Substitutions in a nanobody against an HTH dtxR-type domain-containing protein

A helical surface that mixes charged and nonpolar side chains poses a double problem: a binder must cover the nonpolar patches while compensating any polar group it strips of water. Such a surface, on an HTH dtxR-type domain-containing protein, was the target of a 113-residue nanobody. Every structure and outcome here was computed, and no binding was tested experimentally.

Target sequence: MADAQKPLTPSAIKYLLTLLELCQKDAGARCMDIAEQLRVTKPSVHSMIENLCAAGLAEKKKYGTVFLTPEGRMQAERYAVCCSLLRGRMQQTLGLNEEDARSAACAVLAQLPDAVPQMMERLSRGY

Starting nanobody: EVQLVESGGGVVQPGGSLRLSCVASRISGSWNYMAWYRQTPGNQRDWLATISYYGVKYYADSVKGRFTVSRDNAKNTVYLQMNSLRPEDTALYYCRDLDGDYWGQGTLVTVSS

In silico complex, binder last:
Amino acid sequence: MADAQKPLTPSAIKYLLTLLELCQKDAGARCMDIAEQLRVTKPSVHSMIENLCAAGLAEKKKYGTVFLTPEGRMQAERYAVCCSLLRGRMQQTLGLNEEDARSAACAVLAQLPDAVPQMMERLSRGY
Amino acid sequence: EVQLVESGGGVVQPGGSLRLSCVASRISGSWNYMAWYRQTPGNQRDWLATISYYGVKYYADSVKGRFTVSRDNAKNTVYLQMNSLRPEDTALYYCRDLDGDYWGQGTLVTVSS
Repeated sequence: MADAQKPLTPSAIKYLLTLLELCQKDAGARCMDIAEQLRVTKPSVHSMIENLCAAGLAEKKKYGTVFLTPEGRMQAERYAVCCSLLRGRMQQTLGLNEEDARSAACAVLAQLPDAVPQMMERLSRGY
Repeated sequence: EVQLVESGGGVVQPGGSLRLSCVASRISGSWNYMAWYRQTPGNQRDWLATISYYGVKYYADSVKGRFTVSRDNAKNTVYLQMNSLRPEDTALYYCRDLDGDYWGQGTLVTVSS
């Protein structure tokens, strides 16, 4: 693993967060499930998965199942904690259902990854 | 339903150390993102630290360098190692599961000479 991290694109962040959610400890994610959740085409999923594999963040297994590598899980979690907090505020404040709140929080973080440190502090306060 | 139980609180001298534990005593599956907070009477709970399932850690500036969060996923347990304790660290300490917003009952830490 390189010691310097390339900035991830908004699309890559969305895929990492989706993979983290779909991949259980013992199960991988199928490309069709990724495509359905992100509302994108299967060819787009295949293309991005190849990019994530080349970056060492994902790997493909037999039967088209995709897993996050250890580095891919760590990268995804850099955004996922903040995403969980933001999703909660969207449900509480905006009344969004769970699916819409997750989608909206993912979109915000994907577009504003540099705001994660400030958002973590603010979203964690006041209980 | 998730039930969180904190332990390890007690009385300690300034400069001392304590290790808090937070264990889930019921259904697994929602311990992905766990946090520690503390509360003094009449105040809101202050965030201290958060740890993800795979070990990404965040700390409030007030405790960075003194407190360390860790976890043992096989035991469904999260820890808070508190070093160089000060009287202002006296508080009721809670763990929180960020998914679903579950809280434990708290464990009391008293730092006094």

Residues are numbered sequentially along each chain, without an antibody numbering scheme. In the starting model, the nanobody's CDR2 loop surrounded target Glu77, its CDR1 and CDR3 loops met the helix from Ala80 to Arg87, and its framework lay against target Glu121, Ser124 and Tyr127.

Y54N, in CDR2, sharply lowered predicted affinity. Binder Tyr54 had rested against target Arg73 and Glu77, with a backbone hydrogen bond to the latter, whereas the variant could not be placed reliably. Asparagine may have been too short to cover those long side chains.

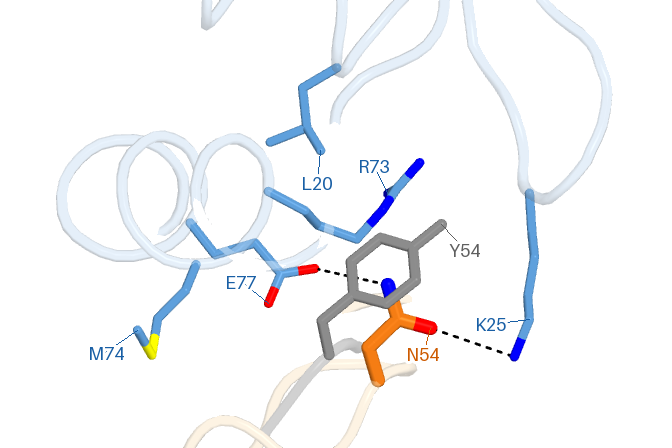
Y54N near target Leu20, Arg73 and Glu77, with the old side chain gray, the new one orange and target residues blue. The close-ups each come from a single predicted structure, whose polar contacts are dashed; some don't hold up in repeat predictions, and the text doesn't count them.

G29S+S52A+V56A+Y58N underperformed the starting design in silico. In CDR2, Ala52 lacked the serine's hydrogen bond to target Glu77, Ala56 lost target Arg78, and Asn58 kept only target Met120, giving up Val81 and a hydrogen bond to the Arg78 backbone. New backbone bonds from binder residues 55 and 56 to Glu77 apparently did not offset the thinner packing. Position 29 in CDR1 stayed out of steady contact.

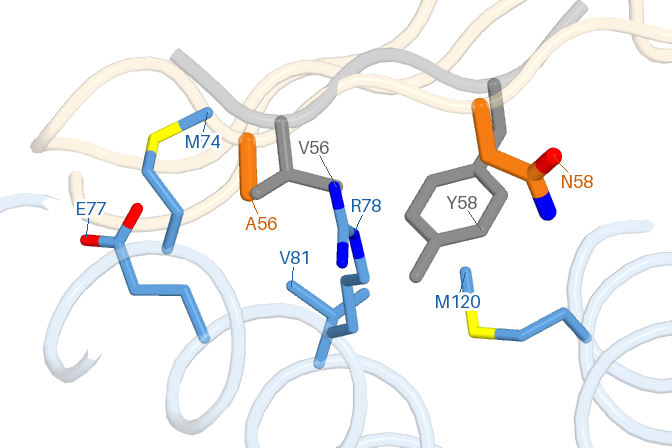
V56A and Y58N beside target Met74, Glu77, Arg78, Val81 and Met120.

With Y53M, predicted affinity fell steeply, and no dependable complex emerged. Binder Tyr53 in CDR2 had bonded to target Glu77 through its backbone, which methionine also possesses, so the contacts do not explain the loss.

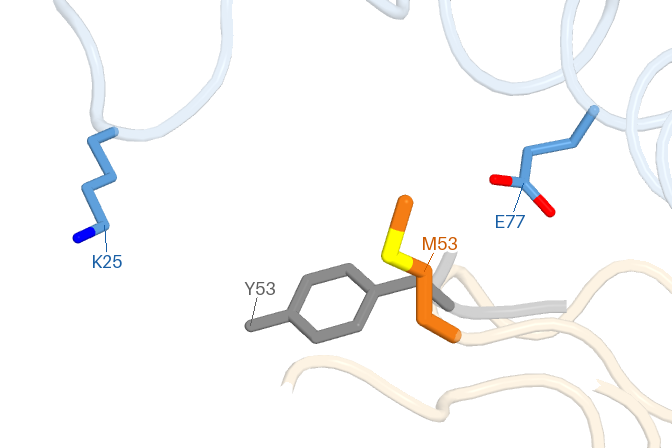
Y53M with target Lys25 and Glu77.

The CDR3 pair L98F+D101T was computed to be highly unfavorable. Binder Leu98 had lain against target Leu85, while Asp101 only grazed target Tyr127. The variant's placement was uncertain; a rigid ring may have fitted poorly where two leucines had met, though the substitutions were not separated.

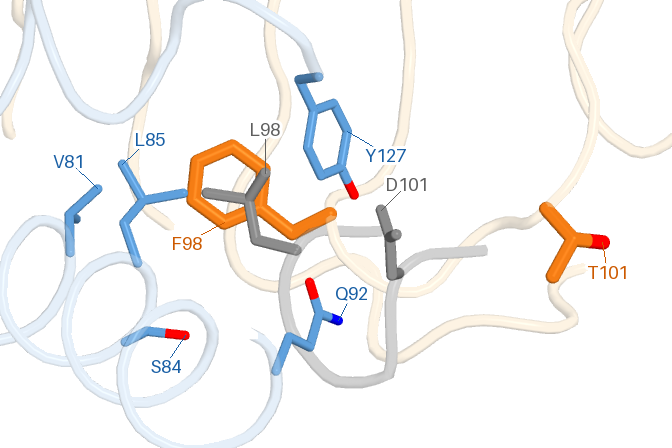
L98F and D101T near target Ser84, Leu85 and Tyr127.

Predicted affinity was also far lower for S52D+Y58W, which had no convincing binding mode. Aspartate would put a negative charge beside target Glu77, formerly the hydrogen-bond partner of binder Ser52. Tryptophan would add bulk where binder Tyr58 had fitted against target Val81 and Met120. Either could have been responsible.

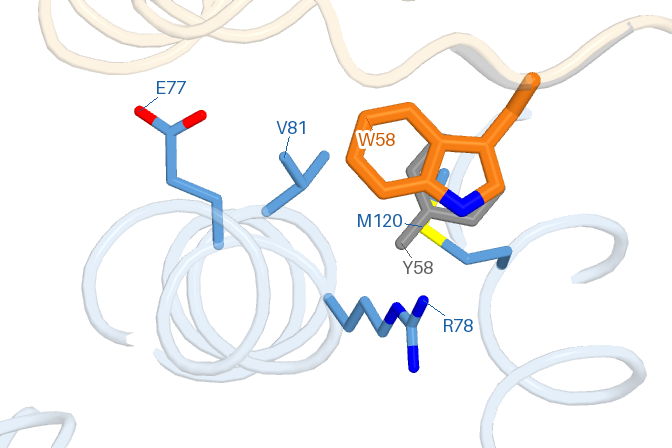
Y58W, laid onto the earlier design's pose, with target Glu77, Arg78, Val81 and Met120.

T50I+R96I underperformed by a wide margin in silico and left the complex unresolved. Binder Thr50 in CDR2 had only brushed target Val81, but Arg96 in CDR3 had both packed against and hydrogen-bonded to target Tyr127. Isoleucine offers neither arginine's reach nor its hydrogen-bond donors, a plausible part of the cost.

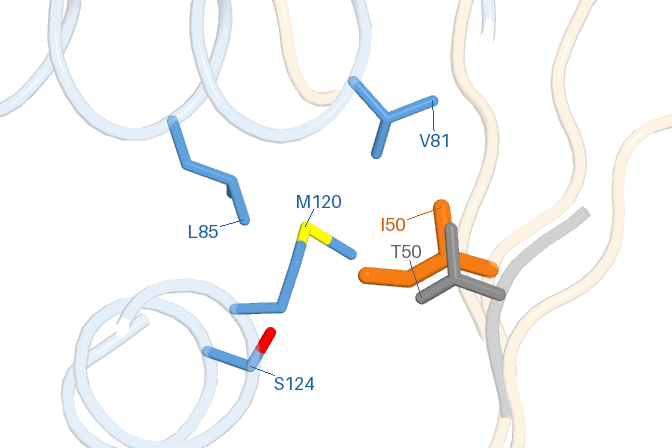
T50I among target Val81, Leu85, Met120 and Ser124.

V56A+D99T greatly decreased predicted affinity, again without a reliable pose. Binder Val56 had touched target Met74, Glu77 and Arg78, and Asp99 in CDR3 had formed a hydrogen bond to target Ser84 and a salt bridge with Arg87. Ala56 had already appeared in an intact complex, which cast some suspicion on Thr99 or the combination.

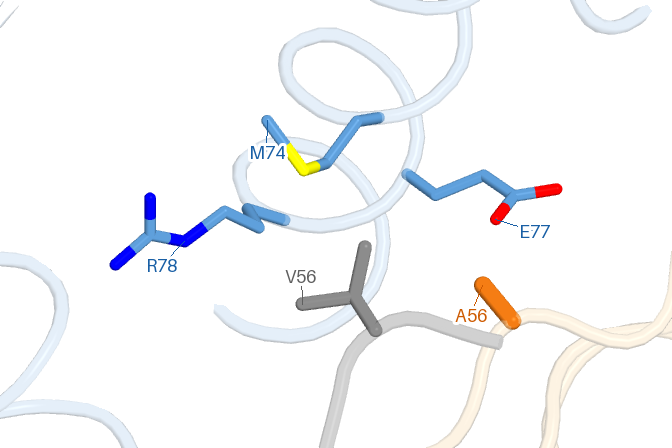
V56A facing target Met74, Glu77 and Arg78.

S52G outperformed the starting design in silico and became the best design so far. Binder residue 52 lost its hydrogen bond to target Glu77 and retained only glancing contacts. However, the backbones of binder Gly55 and Val56 now bonded to Glu77, and Tyr33 packed against it. Removing the side chain probably let the loop close around the carboxylate, whose oxygens are well suited to backbone NH donors.

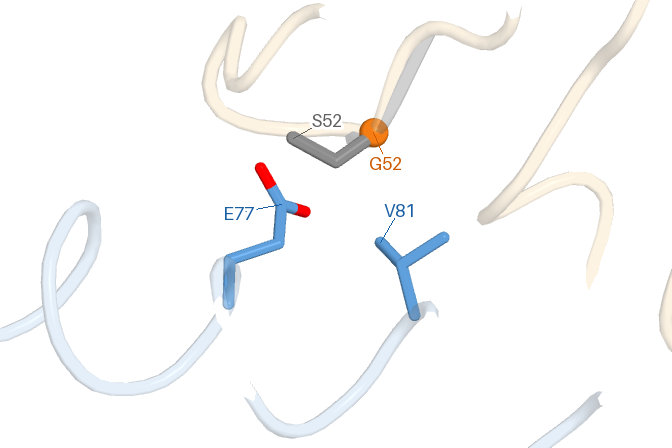
S52G beside target Glu77 and Val81.

Built on that design, Y33R+Y54P had much lower predicted affinity and no credible pose. Binder Tyr33 in CDR1 had covered target Glu77, Ala80, Val81 and Ser84, a partly nonpolar patch unlikely to welcome a buried charge. Proline would remove both the ring of binder Tyr54, by then also touching target Leu20, and its backbone NH beside Glu77.

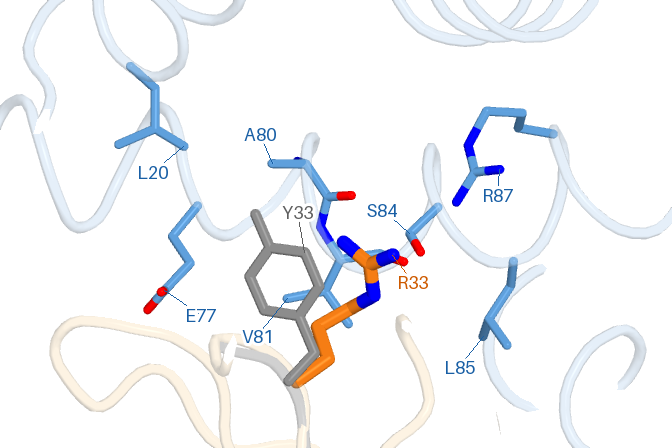
Y33R, laid onto the earlier design's pose, with target Glu77, Ala80, Val81 and Ser84.

Predicted affinity increased with W31H+Y58F, and both substitutions were carried forward. His31 in CDR1 formed a hydrogen bond to target Gln24, where tryptophan had made no lasting contact. Phe58 gave up the tyrosine's bond to the target Arg78 backbone but packed against Arg78, Val81, Val116 and Met120, suggesting that the ring mattered more than the hydroxyl. The gain, attributable to neither substitution alone, came despite binder Asp99 losing its bonds to target Ser84 and Arg87.

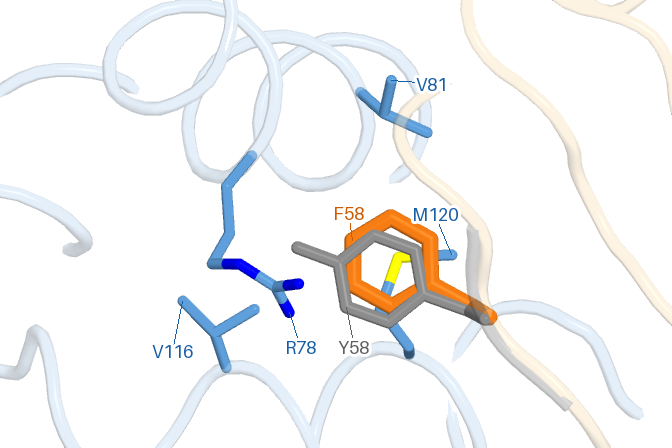
Y58F against target Arg78, Val81, Val116 and Met120.

F58N+L98R proved strongly unfavorable in the calculations, and the nanobody had no settled position. Asparagine withdrew the ring from the patch around target Val81 and Met120, while arginine put a charge where binder Leu98 had met target Leu85. Both changes probably weakened nonpolar packing.

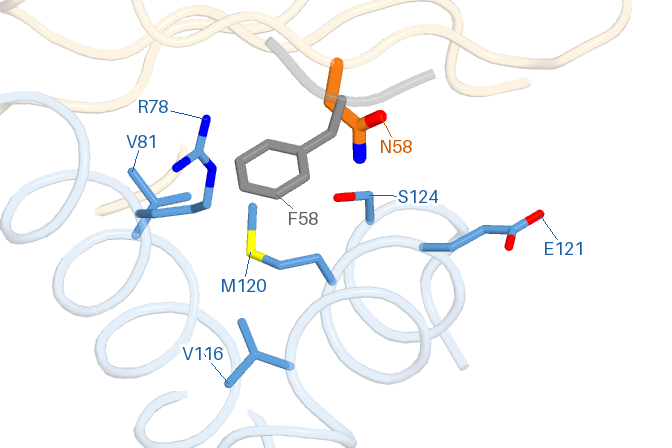
F58N with target Arg78, Val81, Val116 and Met120.

For Y33D+Y54F+F58A+L98E, predicted affinity dropped drastically and no trustworthy complex was obtained. Acidic groups replaced the binder side chains covering target Val81 and Leu85, with Asp33 also likely to be repelled by target Glu77, and Ala58 removed another ring. The conservative Y54F could not be judged in such company.

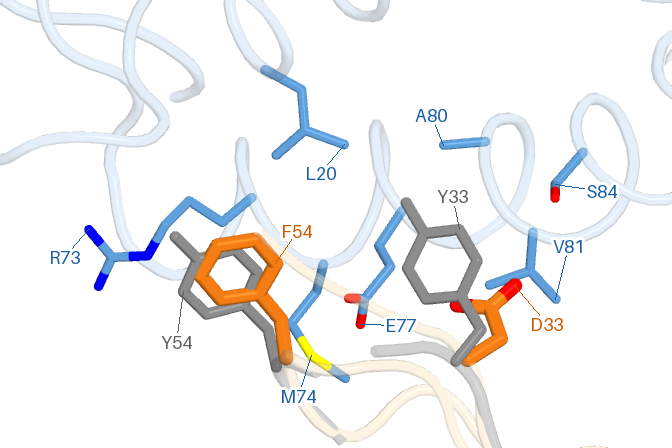
Y33D and Y54F, laid onto the earlier design's pose, near target Leu20, Arg73, Glu77 and Val81.

G29S+H31L+G52A+F58N fell far short of the best design so far in silico, although a pose was retained. Binder Asn58 held only target Met120, Leu31 lost the bond to target Gln24, and Ser29 made no steady contact. Ala52 packed on target Glu77 while binder Tyr33 left it, and framework contacts with target Gly126 and Tyr127 were lost. New contacts from binder Asn32, Thr50 and Asp99 evidently did not compensate.

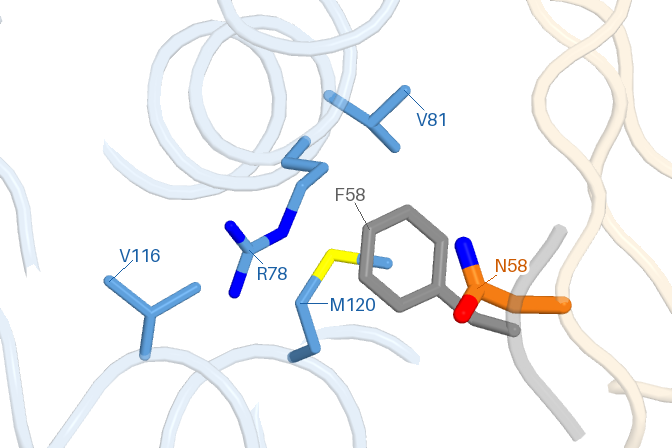
F58N facing target Arg78, Val81, Val116 and Met120.

S30T+G55N+V56A+D99N raised predicted affinity and became the best design so far. Binder Asn55 kept the backbone bond to target Glu77, and Ala56 made another while still touching Arg78, though no longer Met74. Thr30 in CDR1 lightly touched target Gln24 and Glu77, position 99 remained without a steady partner, and binder Phe58 lost target Val116. Fuller bonding to Glu77 may have helped, but no substitution was isolated.

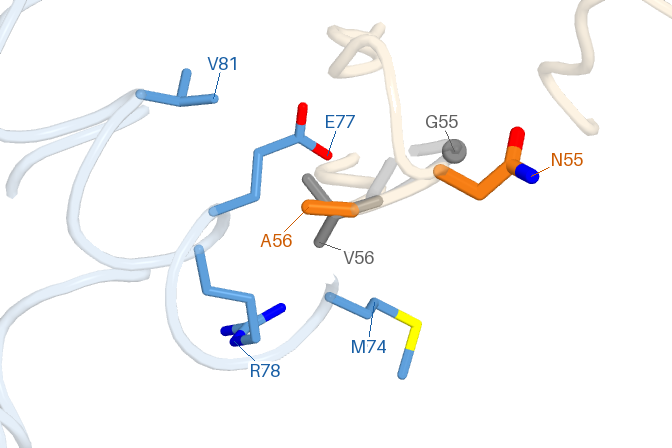
V56A and G55N with target Met74, Glu77, Arg78 and Val81.

Against this design, Y54E+N55K was computed to be unfavorable. Both binder positions kept their backbone bonds to target Glu77, and Glu54 gained a salt bridge with target Arg73 but lost the tyrosine's contact with Leu20. The exposed ion pair was perhaps worth less than the ring's packing, although Lys55 may also have contributed.

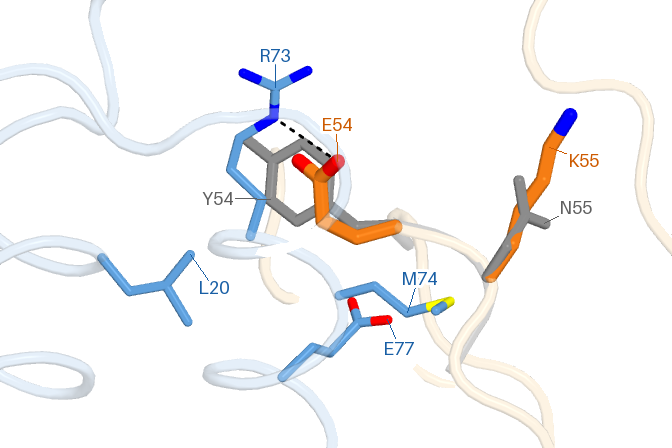
Y54E and N55K near target Leu20, Arg73, Met74 and Glu77.

Predicted affinity decreased with H31L+G52A+N55G+K57E. Binder Leu31 touched target Gln24, which His31 no longer steadily engaged, Gly55 kept its backbone bond, and Glu57 lost the lysine's faint contact with target Arg78. Ala52 again packed on target Glu77 as binder Tyr33 left it, and Ala56 lost Arg78. Even a methyl group at position 52 may have disturbed the loop's fit.

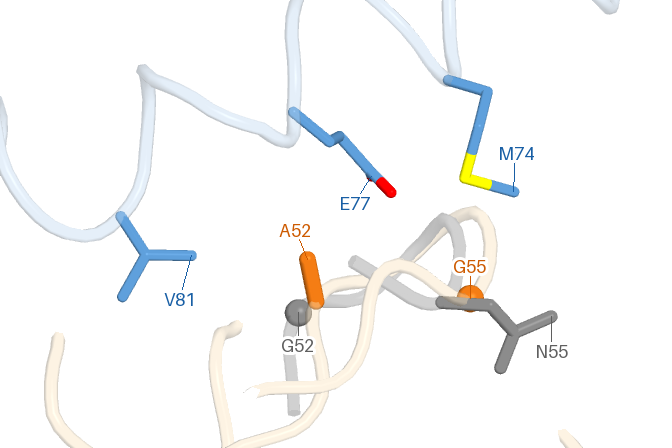
N55G and G52A beside target Met74, Glu77 and Val81.

The best design overall therefore carried S30T+W31H+S52G+G55N+V56A+Y58F+D99N. It far outperformed the starting nanobody in silico, and its interface was predicted with confidence.

Final nanobody: EVQLVESGGGVVQPGGSLRLSCVASRISGTHNYMAWYRQTPGNQRDWLATIGYYNAKFYADSVKGRFTVSRDNAKNTVYLQMNSLRPEDTALYYCRDLNGDYWGQGTLVTVSS

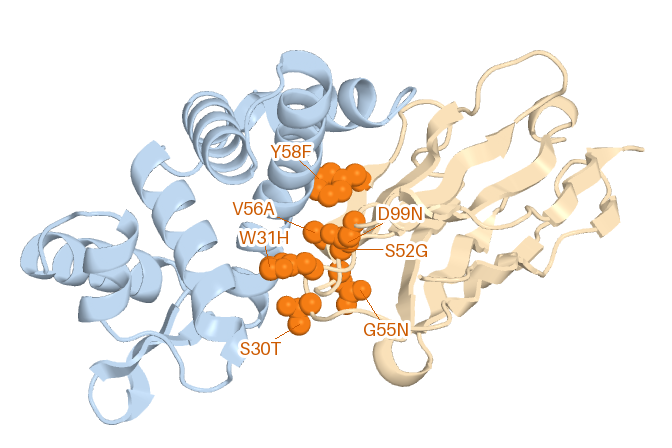
The final complex, with the target pale blue, the binder pale orange and side chains that differ from the start as orange spheres.

The predictions favor a binder that surrounds target Glu77 with backbone hydrogen bonds from positions 53 to 56, with glycine at 52 to leave room. They favor aromatic side chains around this center: Tyr33 over target Ala80, Val81 and Ser84, Tyr54 against Leu20 and Arg73, and Phe58 on Arg78, Val81 and Met120. Tyr53 also appears worth keeping, for reasons the contacts leave unclear. Binder Tyr37, Trp47 and Arg96 completed the interface along target Met120 to Tyr127, where binder Asp61 remained close to the like-charged Glu121.

The models discourage acidic side chains beside target Glu77, small polar replacements for the rings at 54 and 58, and charges in place of Tyr33 or Leu98, although most of this evidence came from combined substitutions. Salt bridges to target Arg73 or Arg87 did not appear necessary for high predicted affinity.